Student: The target is an IPExxxVDY family protein from Cytophagales.

Target sequence: MKKSKLVIDYEYDFDLLGLTTAAKGYKLAWDMNQALHIQLVKQPDLVVGFKNNDERSFSFYAFETQINRLKLFKNRPAEGDTGKYFLIPEFPHFDFIILAAMKDQYAHPQLLELIKSISSVQFAAFIPMEGLKSKSNFIF

Starting binder sequence: SEEEEDAELAEGMKKQIVESKEKLAKFLKENPEPFSSKELKEEYERLAKEFKNSIKQYVTFPEEVKAQ

This is the structural model for those sequences.
């Protein structure tokens, strides 16, 4: 049963990237700030509900202007529960997730290339939104 | 080392605080009536936000690293 196509078109006006790194979140956020000329600032954790009324917290940084939105999330929960609960469970190997709704100068190919240029980033790729069940975690 | 990298990062954050403060101070010296036009008010607000965020960035940086 498909029933949420209109909601998807409106609420998901952003891209998701995944990356791997040995760096801690605060260091990666700083490196991104320098590379992209932005000011990611740490936010209160994002709480995500899972089965059996389990909740897990995910740390993230955010930068927003009237035309640009960028967020950096840790893919693993702050509570230390490993191997089960991820922000994007479909891609458990990513250490961090980037949400990007950027205008003009940071179109898809340019943003990914800038992220890949950061020395602490080992691997980075766009995450396809089509069929991604966890994408609703980013509507908050 | 991780300790050296964290110390350099903390120093970079401190430099951003000083730089953003100096930009705002220079703007106000050059524009003593910043609310006299929409363009000046918007630039003031942009610079003030930049300074505020540089402080927030440093304040949220791990406390054990800042003590280095």
């Amino acid at each position: 049963m498909k029933k949420s196509k209109l909601v998807i078109d409106y609420e998901y006006d952003f891209d998701l990237l995944g990356l791997t790194t040995a760096a801690k979140g605060y260091k990666l956020a700083w490196d991104m700030n320098q590379a992209l000329h932005i000011q990611l600032v740490k936010q209160p954790d994002l709480v995500v509900g899972f089965k059996n009324n389990d909740e897990r917290s995910f740390s993230f940084y955010a930068f927003e202007t009237q035309i640009n939105r960028l967020k950096l999330f840790k893919n693993r929960p702050a509570e230390g529960d490993t191997g089960k609960y991820f922000l994007i469970p479909e891609f458990p190997h990513f250490d961090f997730i980037i949400l990007a709704a950027m205008k003009d100068q940071y179109a898809h190919p340019q943003l990914l290339e800038l992220i890949k240029s950061i020395s602490s980033v080992q691997f980075a790729a766009f995450i396809p939104m089509e069929g991604l069940k966890s994408k609703s975690n980013f509507i908050f | 080392s991780e300790e050296e990298e964290d110390a350099e990062l903390a120093e970079g954050m401190k430099k951003q605080i000083v730089e953003s403060k100096e930009k705002l101070a220079k703007f106000l010296k050059e524009n003593p009536e910043p609310f006299s036009s929409k363009e000046l008010k918007e630039e003031y607000e942009r610079l003030a936000k930049e300074f505020k965020n540089s402080i927030k960035q440093y304040v949220t940086f791990p406390e054990e690293v800042k003590a280095q």

Tutor: All structures and effects on binding discussed here come from computer prediction, not from laboratory measurement.

Student: What does Ser20Thr do in the binder's first helix?

Tutor: It ranks better and becomes the incumbent. The starting design has no reliable placement on the target, and Thr20 makes no lasting contact with it, so the contacts leave this gain unexplained.

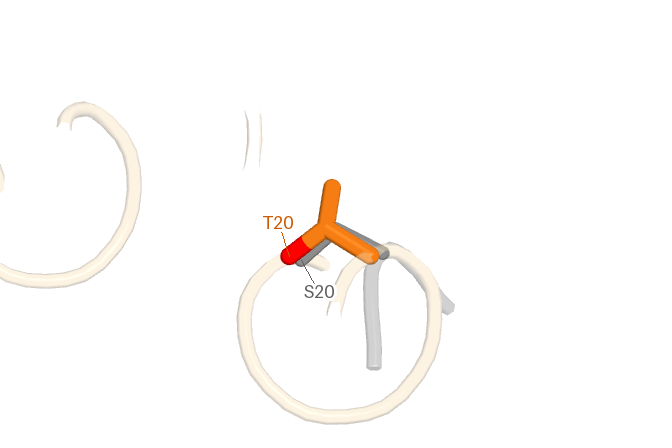
Ser20Thr, with no target residue near enough to draw; close-ups show the old side chain in gray, the new one in orange and target residues in blue. Throughout, dashed lines are the polar contacts of just the one model drawn; the text follows the consensus of the predictions, so the two can differ.

Student: And Gln57Ile, in the second helix?

Tutor: That edit is predicted to bind more tightly, and it is kept. Gln57 lies against the target's Trp30 and hydrogen bonds to its Asn33. Ile57 gives up the bond but touches both Trp30 and Gln39, while the binder's Gln16 also comes to rest on Trp30. A branched hydrocarbon probably suits this aromatic neighborhood better than an amide does.

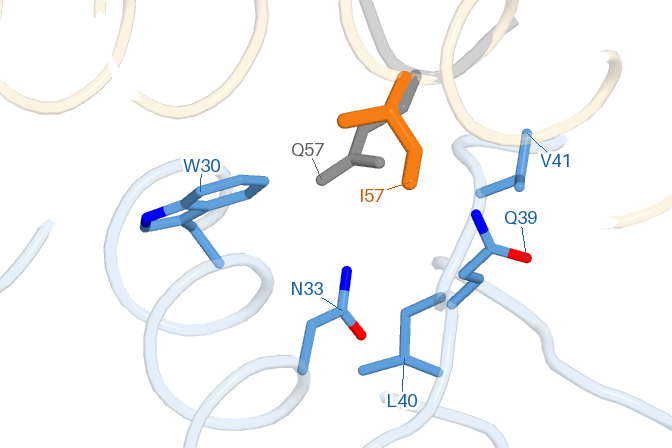
Gln57Ile with the target's Trp30, Asn33, Gln39, Leu40 and Val41.

Student: How does Glu50Asn fare, on the same helix?

Tutor: It ranks far worse and is dropped. Glu50 hydrogen bonds through its backbone to the target's Gln39, whereas the Asn50 variant cannot be placed with confidence. A backbone bond needs no particular side chain, so the cause may be indirect: asparagine removes a charge and is less comfortable in a helix.

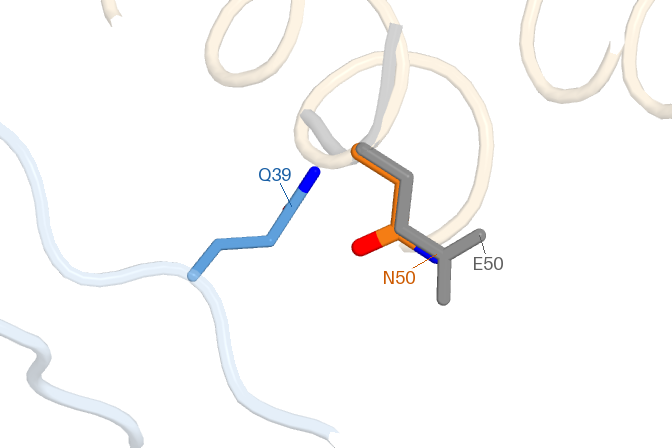
Glu50Asn beside the target's Gln39.

Student: What about Phe61Met, further along that helix?

Tutor: It is expected to enhance affinity greatly, and it joins the incumbent. Both side chains lean on the target's Tyr26, and the binder's Asp6 actually stops nestling against that ring. The contacts alone don't account for so large a gain, though flexible methionine may fit beside the tyrosine more easily than a rigid ring.

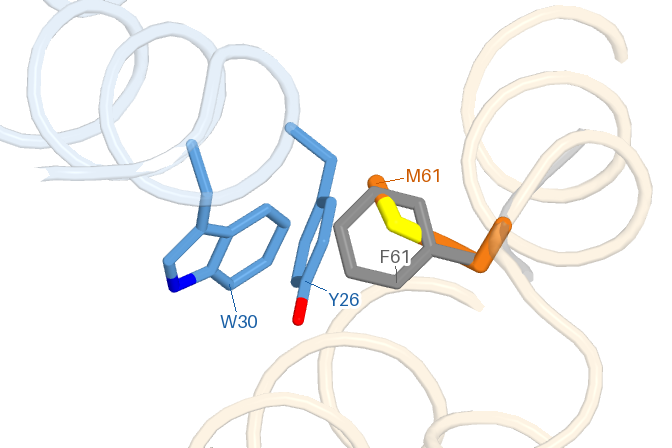
Phe61Met with the target's Tyr26 and Trp30.

Student: What does methionine do at position 57, as Ile57Met?

Tutor: The design ranks lower, so isoleucine stays. In the incumbent, Ile57 spans the target's Trp30, Gln39 and Val41. Met57 keeps the last two but loses the tryptophan, which suggests that an unbranched chain fills this space less well.

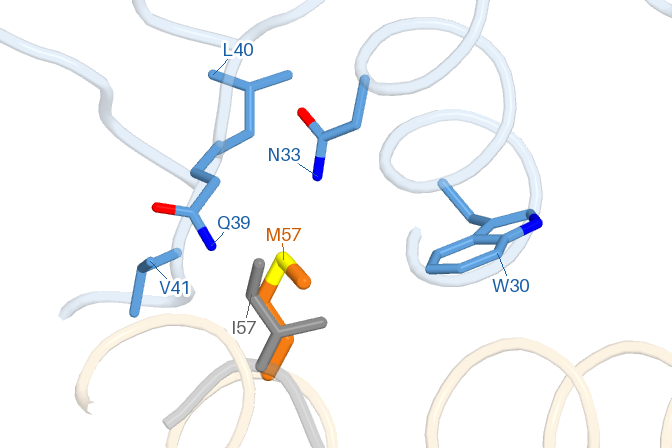
Ile57Met with the target's Trp30, Asn33, Gln39, Leu40 and Val41.

Student: Suppose Gln16Trp and Glu50Leu come together?

Tutor: The pair is computed to be unfavorable and is not kept. Gln16 touches the target's Trp30, and Trp16 extends that to Asn33 and Gln39. Leu50 retains the backbone bond to Gln39 and also presses against it. A broader footprint thus doesn't guarantee a better prediction, and this round can't tell us which edit is responsible.

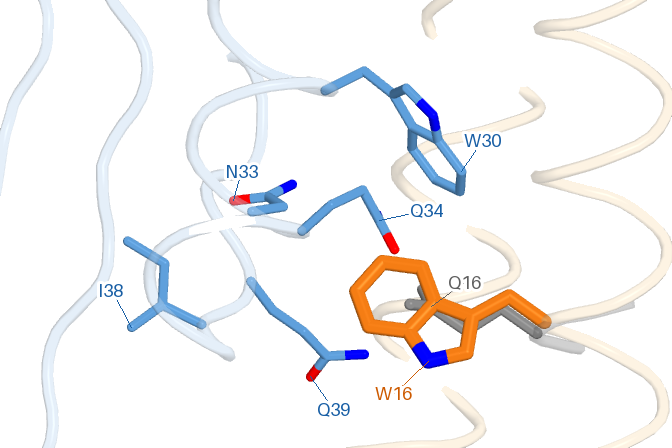
Gln16Trp with the target's Trp30, Asn33, Gln34, Ile38 and Gln39.

Student: And Lys23Ala with Lys49Leu, one in each helix?

Tutor: The ranking is essentially unchanged, and the incumbent stands. Position 23 has no stable contact with the target as either residue. Lys49 hydrogen bonds to the backbone of the target's Glu64, while Leu49 only grazes Gln39. That bond looks dispensable, unless the two edits offset each other.

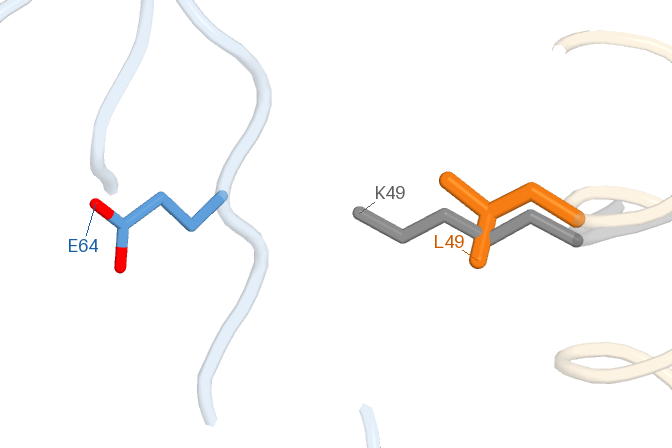
Lys49Leu near the target's Glu64.

Student: What happens with Lys56Val, in the second helix?

Tutor: It ranks much lower and is discarded. Lys56 rests on the target's Val41, presumably using the hydrocarbon part of its long side chain. With Val56, the prediction no longer settles on a trustworthy arrangement. Valine may be too short to cover the same surface, and it also favors helices less.

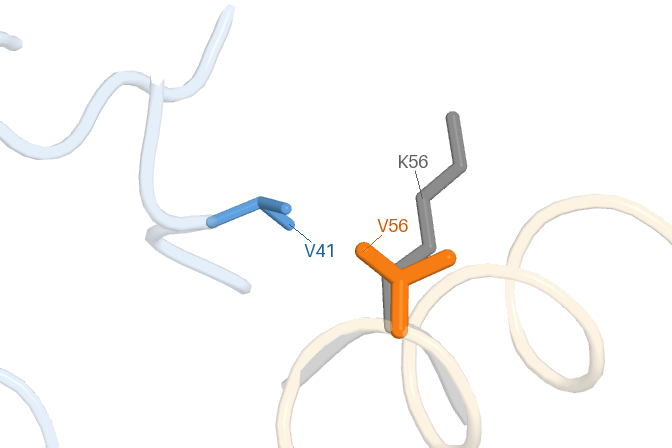
Lys56Val beside the target's Val41.

Student: How does Asp6Glu do, early in the first helix?

Tutor: It is predicted to bind far more weakly, so Asp6 remains. Aspartate hydrogen bonds to the target's Tyr26, but glutamate only brushes it. The binder also shifts position, and its Glu2 loses a salt bridge to the target's Lys24. Since the charge is the same, the extra carbon probably spoils the bond's geometry.

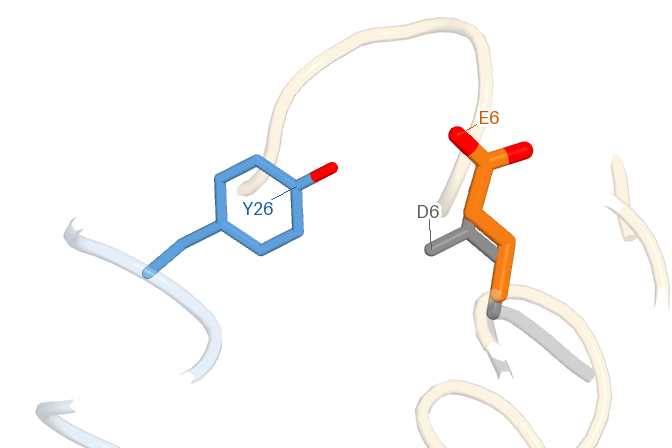
Asp6Glu beside the target's Tyr26.

Student: Then what about Asp6Asn, which keeps the length?

Tutor: This too ranks far worse and is set aside. In place of a complex with Asp6 bonded to the target's Tyr26, there is no dependable binding mode. Asparagine has nearly the same shape but is neutral and a weaker hydrogen bond acceptor, so the site seems to need both short reach and negative charge.

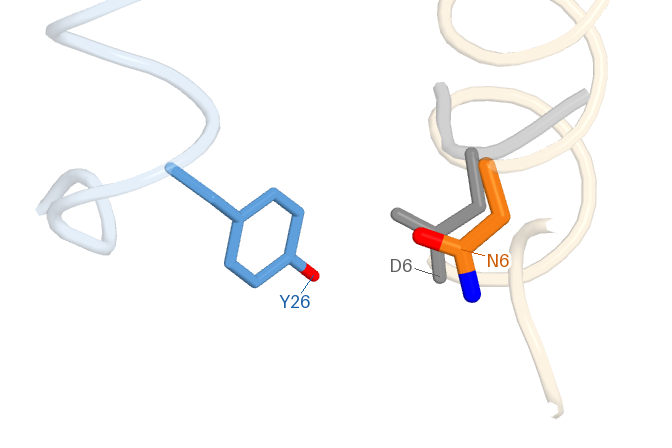
Asp6Asn, laid onto the earlier design's pose, with the target's Tyr26.

Student: What comes of Glu50Gln together with Met61Phe?

Tutor: They are computed to be strongly unfavorable, and neither is kept. Gln50 preserves the backbone bond to the target's Gln39. Phe61 meets the target's Tyr26 as methionine does, and the binder's Asp6 tucks against that ring again. Undoing the earlier large gain at position 61 could explain the drop, so the effect of Gln50 itself remains unknown.

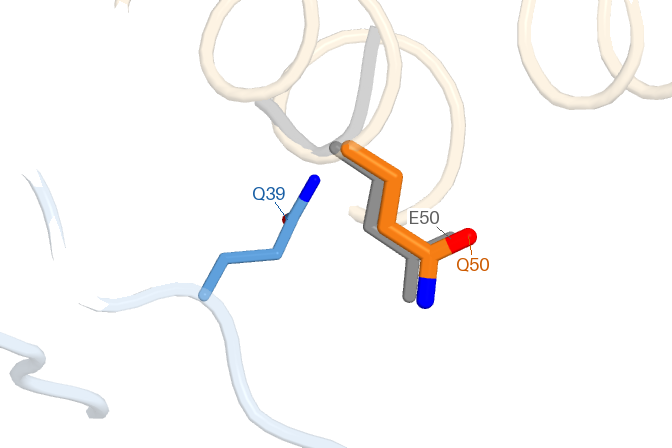
Glu50Gln beside the target's Gln39.

Student: And an aromatic residue at position 6, Asp6Tyr?

Tutor: That is expected to reduce affinity, though less severely than the other edits there, and Asp6 stays. Tyr6 trades the hydrogen bond for a glancing contact with the target's Tyr26. The binder's Glu2 also loses its salt bridge to Lys24, and its Val65 parts from Tyr26. Again, a short acidic side chain appears to fit best.

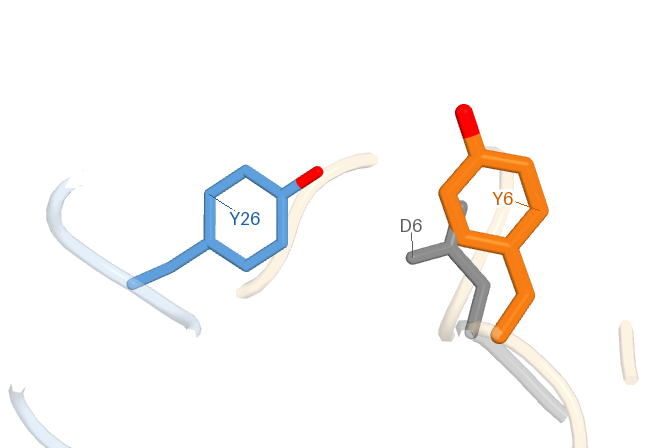
Asp6Tyr beside the target's Tyr26.

Student: How does Ile57Leu compare with the incumbent?

Tutor: It ranks far lower and is rejected. Leu57 still touches the target's Trp30, but exchanges Gln39 and Val41 for the target's Tyr61. Leucine and isoleucine are equal in size and differ in where they branch, so shape seems decisive. Both methionine and leucine lose part of the surface that Ile57 covers.

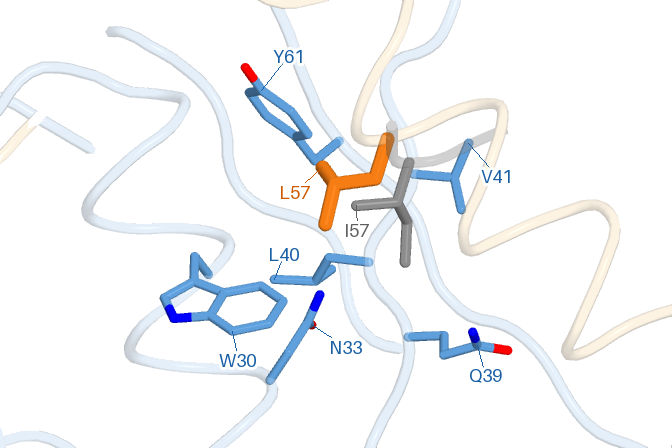
Ile57Leu with the target's Trp30, Asn33, Gln39, Leu40, Val41 and Tyr61.

Student: What does Leu9Gln do in the first helix?

Tutor: The design ranks much worse, so leucine is retained. Leu9 sits against the target's Tyr26 and Trp30, and with Gln9 the binder's position becomes uncertain. A polar amide is probably a poor substitute for hydrocarbon against two aromatic rings.

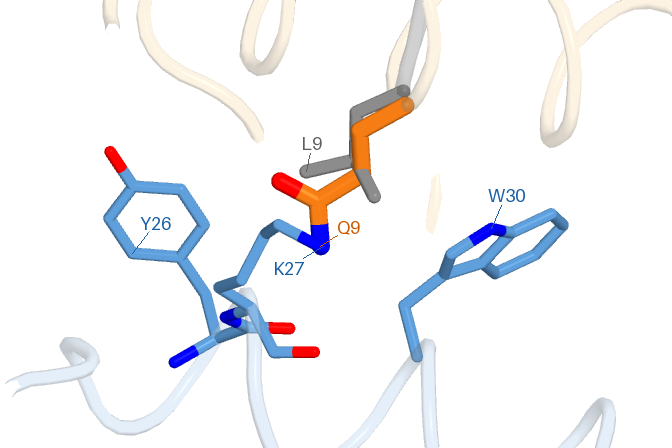
Leu9Gln, laid onto the earlier design's pose, with the target's Tyr26, Lys27 and Trp30.

Student: What about Lys49Arg?

Tutor: Predicted binding is about the same, and Lys49 stays. Arginine keeps the positive charge but loses the bond to the backbone of the target's Glu64, only skimming Gln39. With no second edit involved, this is cleaner evidence that the bond contributes little.

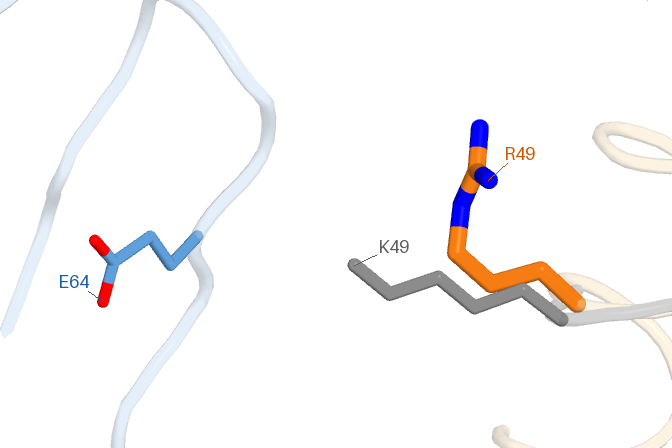
Lys49Arg near the target's Glu64.

Student: And Thr60Ser with Pro62Lys, late in the second helix?

Tutor: Together they rank higher and form the new incumbent. Ser60 touches the target's Lys42 just as threonine does. Pro62 lies against the target's Tyr26, whereas Lys62 has no persistent contact. Meanwhile the binder's Asp6 closes against Tyr26, and the binder's Glu64 gains both Tyr26 and Lys42. Removing a proline may let the helix sit more regularly, but neither edit can be credited alone.

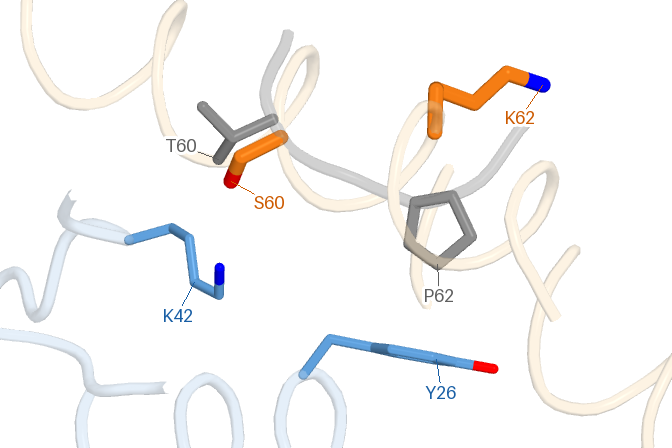
Thr60Ser and Pro62Lys with the target's Tyr26 and Lys42.

Student: How does Lys49Tyr fare?

Tutor: It ranks about level with the incumbent and is not adopted. Tyr49 hydrogen bonds to the backbone of the target's Glu64, as lysine does. The predictions seem indifferent to both charge and this bond at position 49.

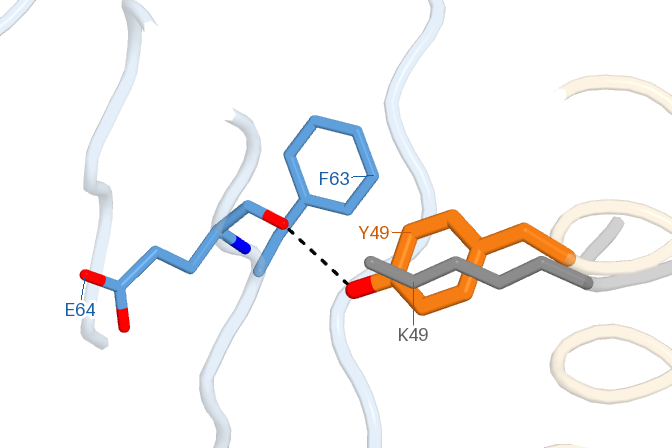
Lys49Tyr with the target's Phe63 and Glu64.

Student: Which design comes out best overall?

Tutor: The one carrying Ser20Thr, Gln57Ile, Thr60Ser, Phe61Met and Pro62Lys. It ranks far better than the start, and its interface is predicted with confidence.

Final binder sequence: SEEEEDAELAEGMKKQIVETKEKLAKFLKENPEPFSSKELKEEYERLAKEFKNSIKIYVSMKEEVKAQ

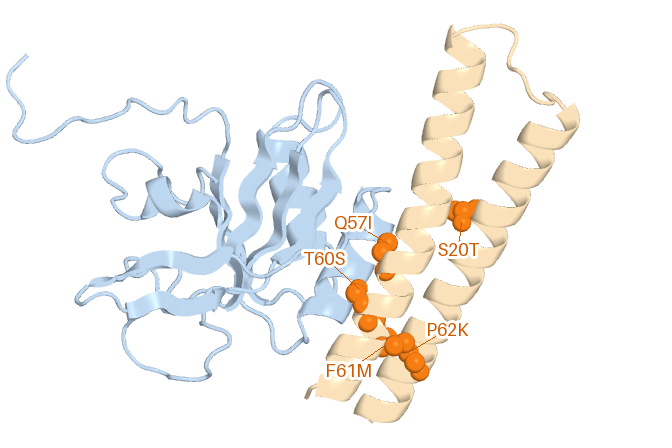
The whole final complex, with the target in pale blue, the binder in pale orange and the side chains that differ from the start as orange spheres.

Student: So what does this target want from a binder?

Tutor: The predictions favor two helices that cover the target's helical Tyr26 and Trp30 and the neighboring loop at Gln39, Val41 and Lys42. On the binder's first helix, they favor a short acidic Asp6 to hydrogen bond with Tyr26, and a hydrophobic Leu9 against both rings, with Met13 and Gln16 also meeting Trp30.

On the second helix, they favor Ile57 bridging Trp30, Gln39 and Val41, a long Lys56 over Val41, and flexible Met61 against Tyr26. Glu50 is best left in place, although its bond comes from the backbone. Ser60 and Lys62 are favored as a pair, with the binder's Glu64 then reaching Tyr26 and Lys42. Thr20 is preferred for no evident reason, and position 49 tolerates varied side chains.

The predictions disfavor a longer or neutral residue at position 6, glutamine at 9, asparagine at 50, valine at 56, leucine or methionine at 57, and phenylalanine at 61. They also disfavor tryptophan at 16 combined with leucine at 50. At positions 6 and 57, even the closest chemical relatives are expected to cost much of the affinity.